How a nanobody meets a charged helix on a VRR-NUC domain protein

One methionine gives this site its character: it is a greasy side chain on a helical stretch otherwise rich in charge, and a binder settling here has to suit both. The target is a VRR-NUC domain-containing protein from Bacillota, and the sequence shown may be only one domain of it. The binder is a nanobody, a single antibody domain that reaches its target mainly through three loops, CDR1, CDR2 and CDR3. Both structures and outcomes here are computed, best read as reasonable guesses from a model; nothing has been measured.

Target sequence: MNEKMIEARLRDGVKALGGVAYKWVSPGNAGVPDRVVALPGGAVHFIELKREGGKPTRMQKAQIARLRALGADCAVVYGLAGVESYLKIAREVVQHGISTARLPEILH

Starting nanobody: QVQLVESGGGLVQAGGSLRLSCAASGFTDDDLYTYWYRQAPGKEREWVAAIDSIEFDTEYADSVKGRFTISRDNAKNTVYLQMNSLKPEDTAVYYCYVSSDGPYWGQGTQVTVSA

Here is the predicted structure of the unmutated complex.
Amino acid sequence: MNEKMIEARLRDGVKALGGVAYKWVSPGNAGVPDRVVALPGGAVHFIELKREGGKPTRMQKAQIARLRALGADCAVVYGLAGVESYLKIAREVVQHGISTARLPEILH
Amino acid sequence: QVQLVESGGGLVQAGGSLRLSCAASGFTDDDLYTYWYRQAPGKEREWVAAIDSIEFDTEYADSVKGRFTISRDNAKNTVYLQMNSLKPEDTAVYYCYVSSDGPYWGQGTQVTVSA
Repeated sequence: MNEKMIEARLRDGVKALGGVAYKWVSPGNAGVPDRVVALPGGAVHFIELKREGGKPTRMQKAQIARLRALGADCAVVYGLAGVESYLKIAREVVQHGISTARLPEILH
Repeated sequence: QVQLVESGGGLVQAGGSLRLSCAASGFTDDDLYTYWYRQAPGKEREWVAAIDSIEFDTEYADSVKGRFTISRDNAKNTVYLQMNSLKPEDTAVYYCYVSSDGPYWGQGTQVTVSA
């Protein structure tokens, strides 16, 4: 699968919910999640996009673990199916406000 | 003006085949990502398959993998969904969706699979 198709679907879906999905780059900090999603109502989600069968690198795992330990919502999202699963959660967050349940760490 | 027109839906018996078409016009970008979605009555719209216009990379939902094939004819600016071994649970309105400078949806074509 082309990662651009996965990225395009995420961006479009978040935009349809009234949010924004920015590519995130942190110079000098390898392995930060690919995207930062901001939603109406103030929710912020860190999203690492992977092809089906892909895995986070060691550096990506470390950054994800650090963000989650600080209480941030951070998920690894696999393929277009994972993006559709994420968009269902994001829609609920927009419709019902910020959930007390954490974003699942892994979405397929 | 951007337009997407789906066609090829219909009534078919289980085990049968249909070929859906999504004809696109008015797009100015070369990088087009085309997706098929479907929506059964009372259910949320679900993703089925995807193809890009440059590398022709394809992807399928698990529920259709091995039965459906997505393809693209750049000369006709048309994407096809070949649906084989159809099951009653494939009954839905099928939507073409194109990502370009934003999301574009077709009007949908009905597929009905009888037992």

The methionine is the target's Met5. Near it along the chain lie Lys4, Ala8, Arg9, Arg11 and Asp12, while a second helical stretch brings Leu80, Ala81 and Glu84. The flexible start of the target, Met1 and Asn2, sits at the edge. Residues are numbered sequentially along each chain, not by an antibody scheme. Each step below is compared with the baseline, the best design so far, which at first is the starting nanobody.

1. What does Y33F, tyrosine to phenylalanine in CDR1, do to the design? Prediction: computed binding stays about level, so the baseline is unchanged. The binder's Tyr33 lies against the target's Lys4, Met5 and Ala8, and Phe33 covers the same three residues. The two side chains differ only by a hydroxyl group, and that hydroxyl has no hydrogen bond to the target in the model. The likely inference is that the aromatic ring does most of the work here.

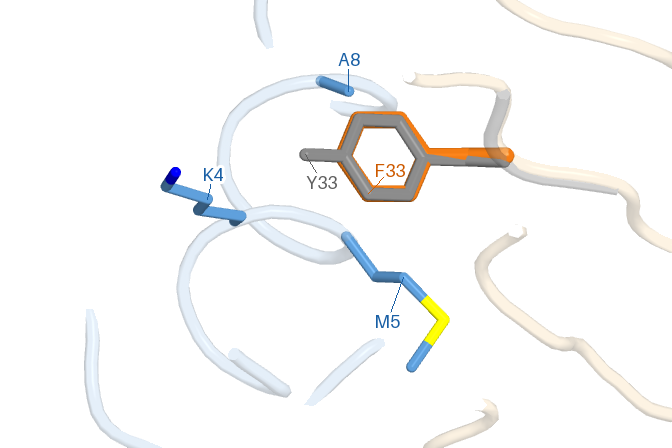
Close-up of Y33F, with the old side chain in gray, the new one in orange and the target's Lys4, Met5 and Ala8 in blue. Only one of the repeated predictions is pictured each time, with dashes for its possible hydrogen bonds; a bond that most other predictions lack is treated as absent in the text.

2. What follows from Y35L, tyrosine to leucine in CDR1? Prediction: the variant underperforms the baseline in silico, and the baseline stands. Tyr35 of the binder hydrogen-bonds to the backbone of the target's Met5 and rests against Arg9 and Leu80. The model does not place Leu35 reliably, so its new contacts are unknown. Leucine is greasy but has no polar group, so it cannot make that hydrogen bond; whether this accounts for the drop is left open.

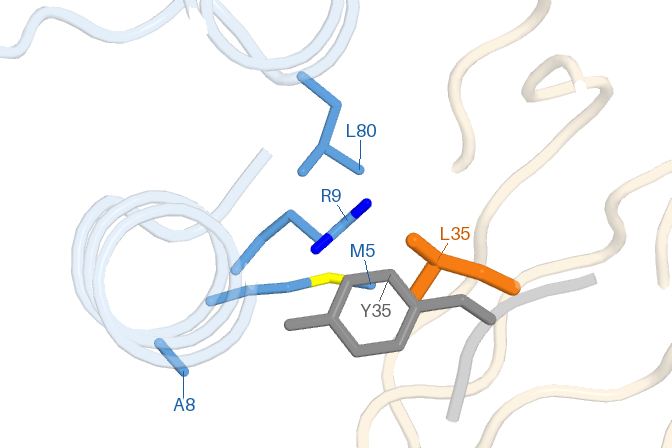
Close-up of Y35L, showing the target's Met5, Ala8, Arg9 and Leu80.

3. How does the design respond to E55Q + Y97K, one substitution in CDR2 and one in CDR3? Prediction: computed binding goes down by a large margin, and neither substitution is kept. The binder's Glu55 only grazes the target's Asn2. Tyr97 has a bigger role, lying against Arg9 and Asp12 and hydrogen-bonding to Asp12. Neither new side chain has a trustworthy position. Lysine lacks tyrosine's aromatic ring, which may matter, but the paired step cannot assign the loss to one position.

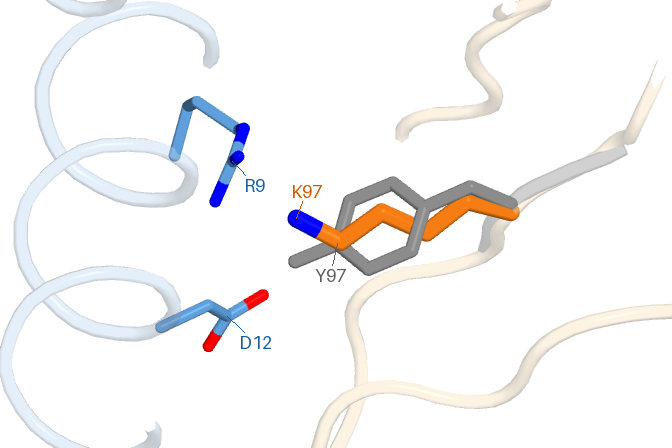
Close-up of Y97K, laid onto the earlier design's pose, with the target's Arg9 and Asp12.

4. What does I51K, isoleucine to lysine in CDR2, change? Prediction: the variant underperforms in silico, and the baseline carries on as before. Ile51 is a greasy residue with only a slight contact to the target's Met5. No dependable placement emerges for Lys51. A plausible reason for the decline is polarity: lysine brings a positive charge to a spot where a nonpolar side chain had faced a nonpolar neighbor.

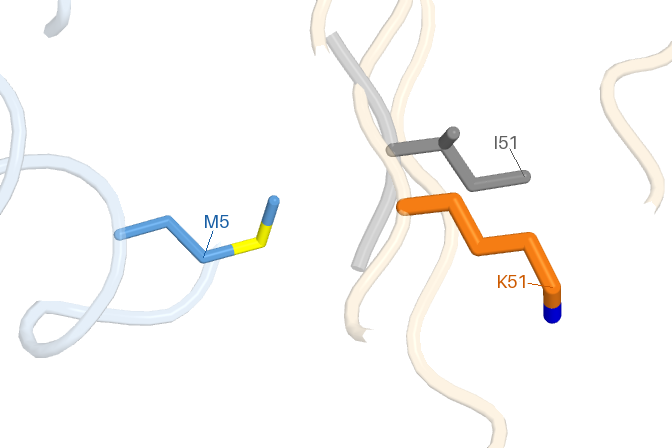
Close-up of I51K, showing the target's Met5.

5. What happens with D101N, aspartate to asparagine in CDR3? Prediction: computed binding barely moves, and the baseline remains in place. The binder's Asp101 has no lasting contact with the target, and neither does Asn101. The substitution removes a negative charge while keeping a side chain of similar size. With nothing from the target close by, a muted response is what one would expect.

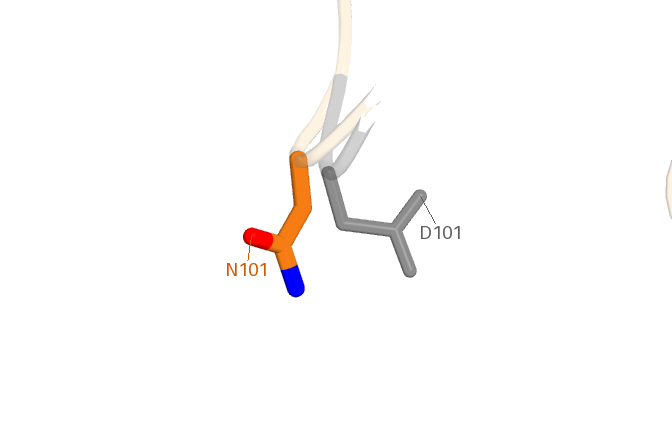
Close-up of D101N, where no target residue is close enough to be drawn.

6. What is the effect of D57S + Y97R, in CDR2 and CDR3? Prediction: this variant falls far below the baseline in silico and is set aside. Asp57 of the binder sits against the target's Asn2, while Tyr97 touches Arg9 and both touches and hydrogen-bonds to Asp12. Neither Ser57 nor Arg97 is placed with confidence. Arginine, like lysine, replaces the ring at position 97 with a flexible charged chain, a possible source of trouble. The part played by D57S cannot be separated out.

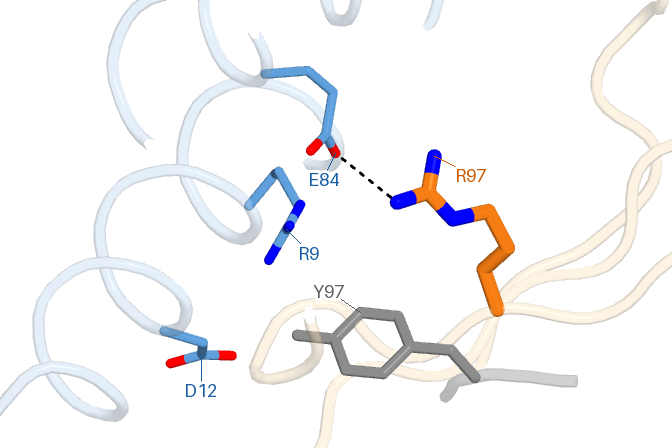
Close-up of Y97R, showing the target's Arg9, Asp12 and Glu84.

7. How does G102N + P103H, two neighboring substitutions in CDR3, affect the design? Prediction: computed binding goes down, and the baseline keeps its glycine and proline. The binder's Gly102 comes only marginally near the target's Asp12, whereas Pro103 rests against it. The model gives no reliable positions for Asn102 or His103. Both replacements are bulkier than the originals, so crowding beside Asp12 is one possible reason. The pair leaves open which substitution matters more.

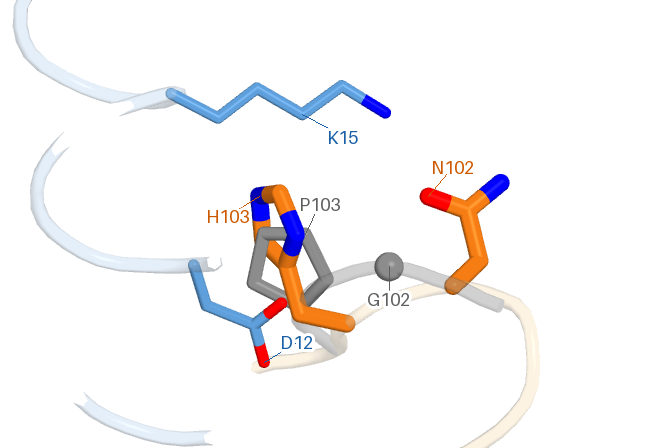
Close-up of G102N + P103H, with the target's Asp12 and Lys15.

8. What does Y35L + Y97S, joining CDR1 and CDR3, do? Prediction: the variant underperforms by a wide margin, and the baseline does not move. It gives up two tyrosines: Tyr35, with its hydrogen bond to the Met5 backbone and its contacts with Arg9 and Leu80, and Tyr97, which engages Arg9 and Asp12. The replacements are not confidently placed. Y35L alone has a plain cost in step 2, and the pair has a larger one, so Y97S probably adds harm. Serine is small and has no ring to cover Arg9.

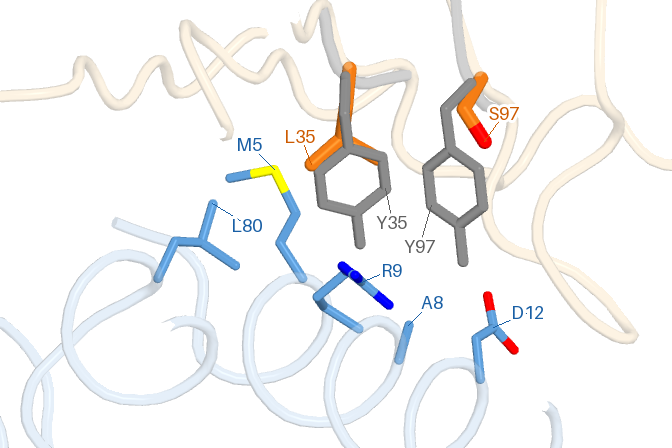
Close-up of Y35L + Y97S, laid onto the earlier design's pose, with the target's Met5, Ala8, Arg9, Asp12 and Leu80.

9. What comes of D52T + Y97K, in CDR2 and CDR3? Prediction: computed binding drops sharply, and the baseline is retained. Asp52 of the binder lies against the target's Met5; Tyr97 makes its usual contacts with Arg9 and Asp12. Thr52 and Lys97 both lack a reliable pose. Position 97 has now lost its aromatic ring in four steps, each with a large predicted loss, but always alongside another substitution. D52T therefore remains unjudged.

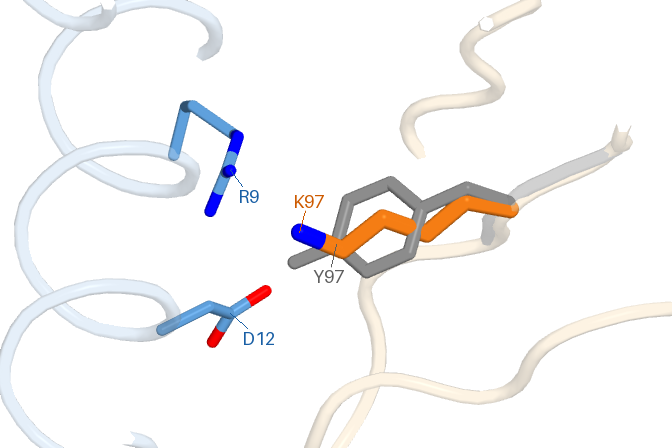
Close-up of Y97K, laid onto the earlier design's pose, with the target's Arg9 and Asp12.

10. How does D30S + Y33F, both in CDR1, compare? Prediction: the variant performs about level with the baseline in silico, which stays as it was. Asp30 has no steady contact with the target, and Ser30 has none either. Phe33 again covers Lys4, Met5 and Ala8, as Tyr33 does. Elsewhere, the binder's Trp47 loses its contact with the target's Glu84, and the binder's Arg45 comes close to Arg9, which carries the same charge. These shifts do not amount to a clear change in the outcome.

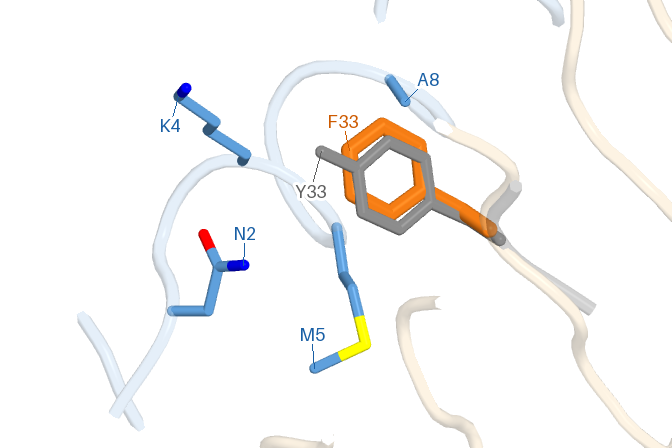
Close-up of Y33F, showing the target's Asn2, Lys4, Met5 and Ala8.

11. What does D31E + Y33F, again within CDR1, bring about? Prediction: this variant outperforms the baseline in silico and becomes the new baseline, carrying both substitutions. Asp31 of the binder has no steady contact with the target, but Glu31 forms a salt bridge with Lys4. Phe33 keeps the contacts of Tyr33. Glutamate has the same charge as aspartate on a longer side chain, which could explain the new reach. Since Y33F alone is about neutral in step 1, the gain points toward D31E, at least with Phe33 beside it.

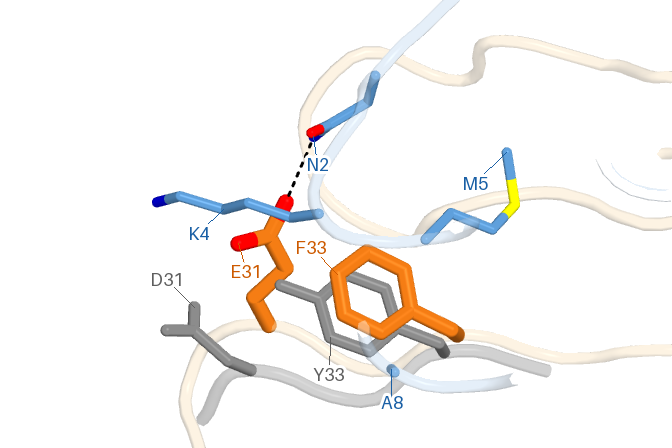
Close-up of D31E + Y33F, with the target's Asn2, Lys4, Met5 and Ala8.

12. What does S99T, serine to threonine in CDR3, do to the updated design? Prediction: computed binding goes down, so Ser99 stays in the baseline. Ser99 hydrogen-bonds to the target's Asp12, and Thr99 still does. What disappears is nearby: the binder's Tyr97 loses both its hydrogen bond to Asp12 and its contact with that residue. Threonine keeps the hydroxyl but adds a methyl group, and that extra bulk may disturb the neighborhood.

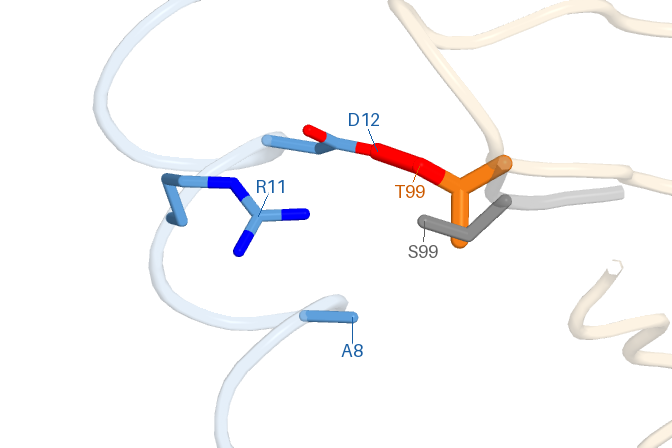
Close-up of S99T, showing the target's Ala8, Arg11 and Asp12.

13. What results from P103A, proline to alanine in CDR3? Prediction: the variant outperforms the baseline in silico, and Ala103 is carried forward. Both Pro103 and Ala103 lie against the target's Asp12, so the listed contact does not itself explain the gain. Alanine is smaller, and a looser fit beside Asp12 may help. That would agree with the poorer showing of the bulkier histidine in step 7, though G102N came with it.

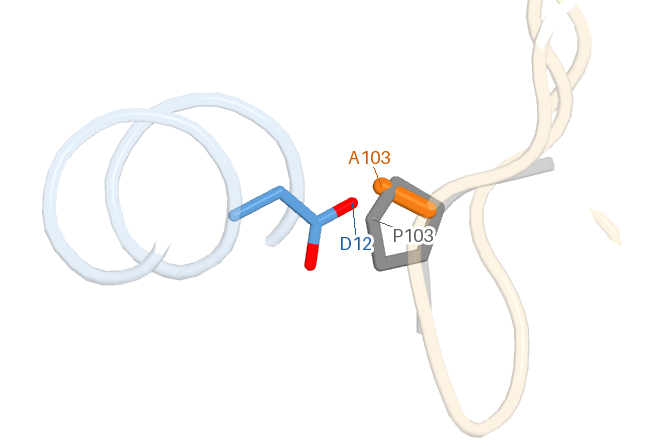
Close-up of P103A, with the target's Asp12.

14. What is the consequence of F33R + S100R, in CDR1 and CDR3? Prediction: computed binding falls a long way, and the baseline keeps Phe33 and Ser100. Phe33 of the binder covers the target's Lys4, Met5 and Ala8, while Ser100 makes only a glancing contact with Arg11. Neither arginine has a dependable position. Each brings positive charge near a target residue that is also positive, Lys4 in one case and Arg11 in the other, so repulsion is a reasonable suspect. The shares of the two substitutions are unknown.

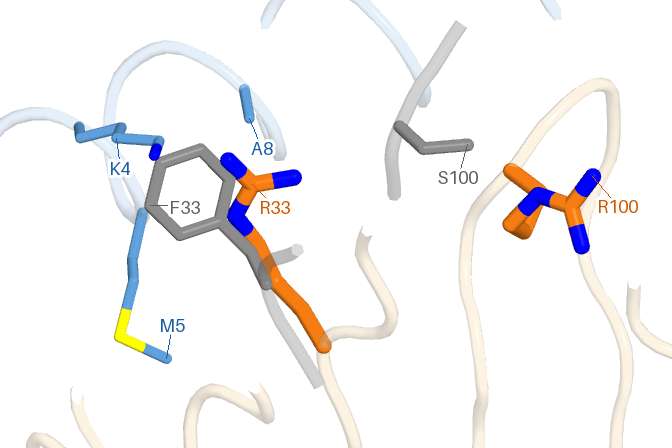
Close-up of F33R + S100R, showing the target's Lys4, Met5 and Ala8.

15. How does S100E + G102L, both in CDR3, change the design? Prediction: the variant underperforms in silico, and the baseline is kept. Residue 100 goes from a glancing contact with the target's Arg11 to a hydrogen bond made by the binder's own backbone, not by the glutamate side chain. Gly102 lightly meets Asp12, while Leu102 lightly meets Lys15 instead. At the edge, Glu59 of the binder trades its contact and hydrogen bond with Asn2 for a contact with Met1, and Asp52 gains a hydrogen bond to Asn2. These mixed changes do not explain the decline.

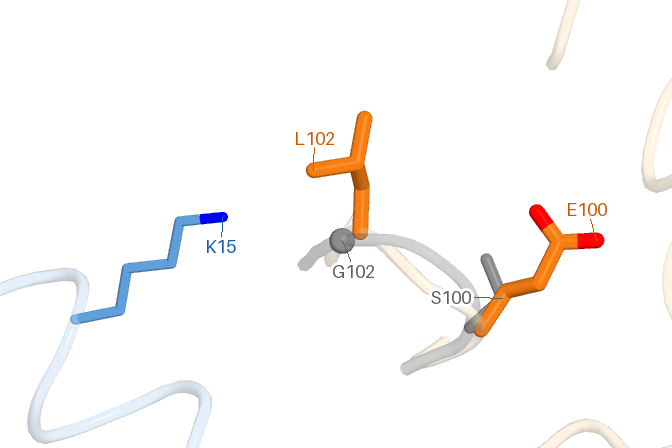
Close-up of S100E + G102L, with the target's Lys15.

16. What does Y35K + I51V, in CDR1 and CDR2, lead to? Prediction: the design falls far short of the baseline in silico, and neither substitution is adopted. Tyr35 still hydrogen-bonds to the Met5 backbone and touches Arg9 and Leu80; Ile51 only lightly meets Met5. The model is unsure where Lys35 and Val51 go. Lysine puts a positive charge near the target's Arg9, which is also positive, and that may be costly. Valine is a milder change, but its own effect cannot be isolated.

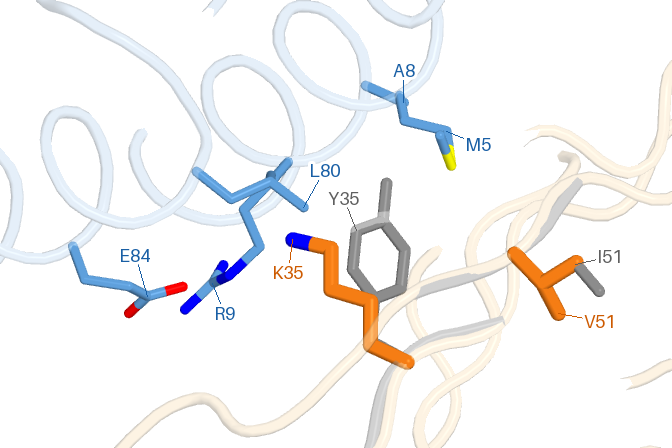
Close-up of Y35K + I51V, laid onto the earlier design's pose, with the target's Met5, Ala8, Arg9, Leu80 and Glu84.

17. What does Y35L + E55Q, in CDR1 and CDR2, do to the design? Prediction: computed binding goes up, and both substitutions enter the baseline. Leu35 rests against the target's Met5 and Leu80, giving up Tyr35's hydrogen bond and its contact with Arg9. Glu55 touches Met1 in the previous baseline; Gln55 has no steady contact. The binder's Ala50 gains contact with Met5, while Tyr37 loses its contact with Arg9, Asp52 its contact with Met5, and Glu59 its hydrogen bond to Asn2. Leucine suits a greasy pocket edge, yet Y35L alone does worse in step 2, on the starting design. Either E55Q or the altered background could make the difference, and the contacts do not settle it.

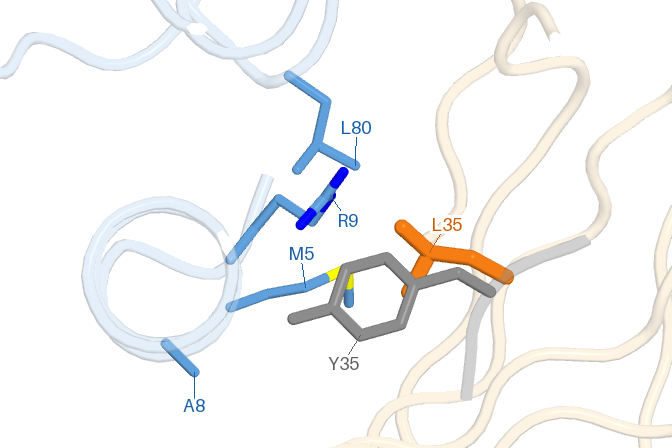
Close-up of Y35L, showing the target's Met5, Ala8, Arg9 and Leu80.

The last baseline is also the overall best. It carries D31E, Y33F, Y35L, E55Q and P103A, and its computed binding is far better than that of the starting nanobody, with moderate confidence in the predicted interface.

Final nanobody: QVQLVESGGGLVQAGGSLRLSCAASGFTDDELFTLWYRQAPGKEREWVAAIDSIQFDTEYADSVKGRFTISRDNAKNTVYLQMNSLKPEDTAVYYCYVSSDGAYWGQGTQVTVSA

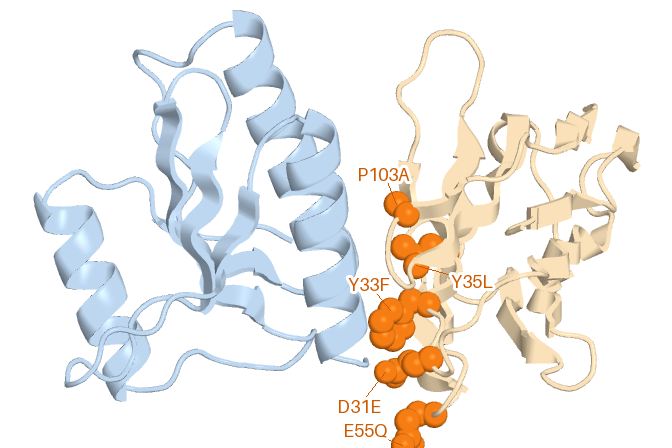
The whole final complex, with the target in pale blue, the binder in pale orange and the side chains that differ from the start as orange spheres.

What does this target want from a binder? The predictions favor a greasy center with well-placed polar contacts around it. At position 33 in CDR1, an aromatic ring suits Lys4, Met5 and Ala8; tyrosine and phenylalanine are about equal, while arginine appears in a much weaker pair. At position 31, a negative side chain long enough to reach Lys4 looks favorable, with glutamate making the salt bridge that aspartate does not.

Position 35 depends on its surroundings. Leucine can serve against Met5 and Leu80 in the final design, but it does worse alone in the starting one, and lysine belongs to a pair that fares far worse. In CDR2, lysine at position 51 is best avoided near Met5. The benefit of glutamine at position 55 remains uncertain, because it is never tried alone.

In CDR3, the predictions favor keeping Tyr97 for Arg9 and Asp12: lysine, arginine and serine all appear in designs with large losses, though always with a partner. Serine at position 99 is preferred to threonine for the Asp12 hydrogen bond and its surroundings, and small alanine at 103 is preferred to proline. In the framework, Tyr37 bonds to Arg9 and Glu84, and Trp47 covers Leu80, Ala81 and Glu84; neither is varied, so their importance is inferred from contacts alone. The main things to avoid are extra positive charge facing Lys4, Arg9 or Arg11, and added bulk beside Asp12.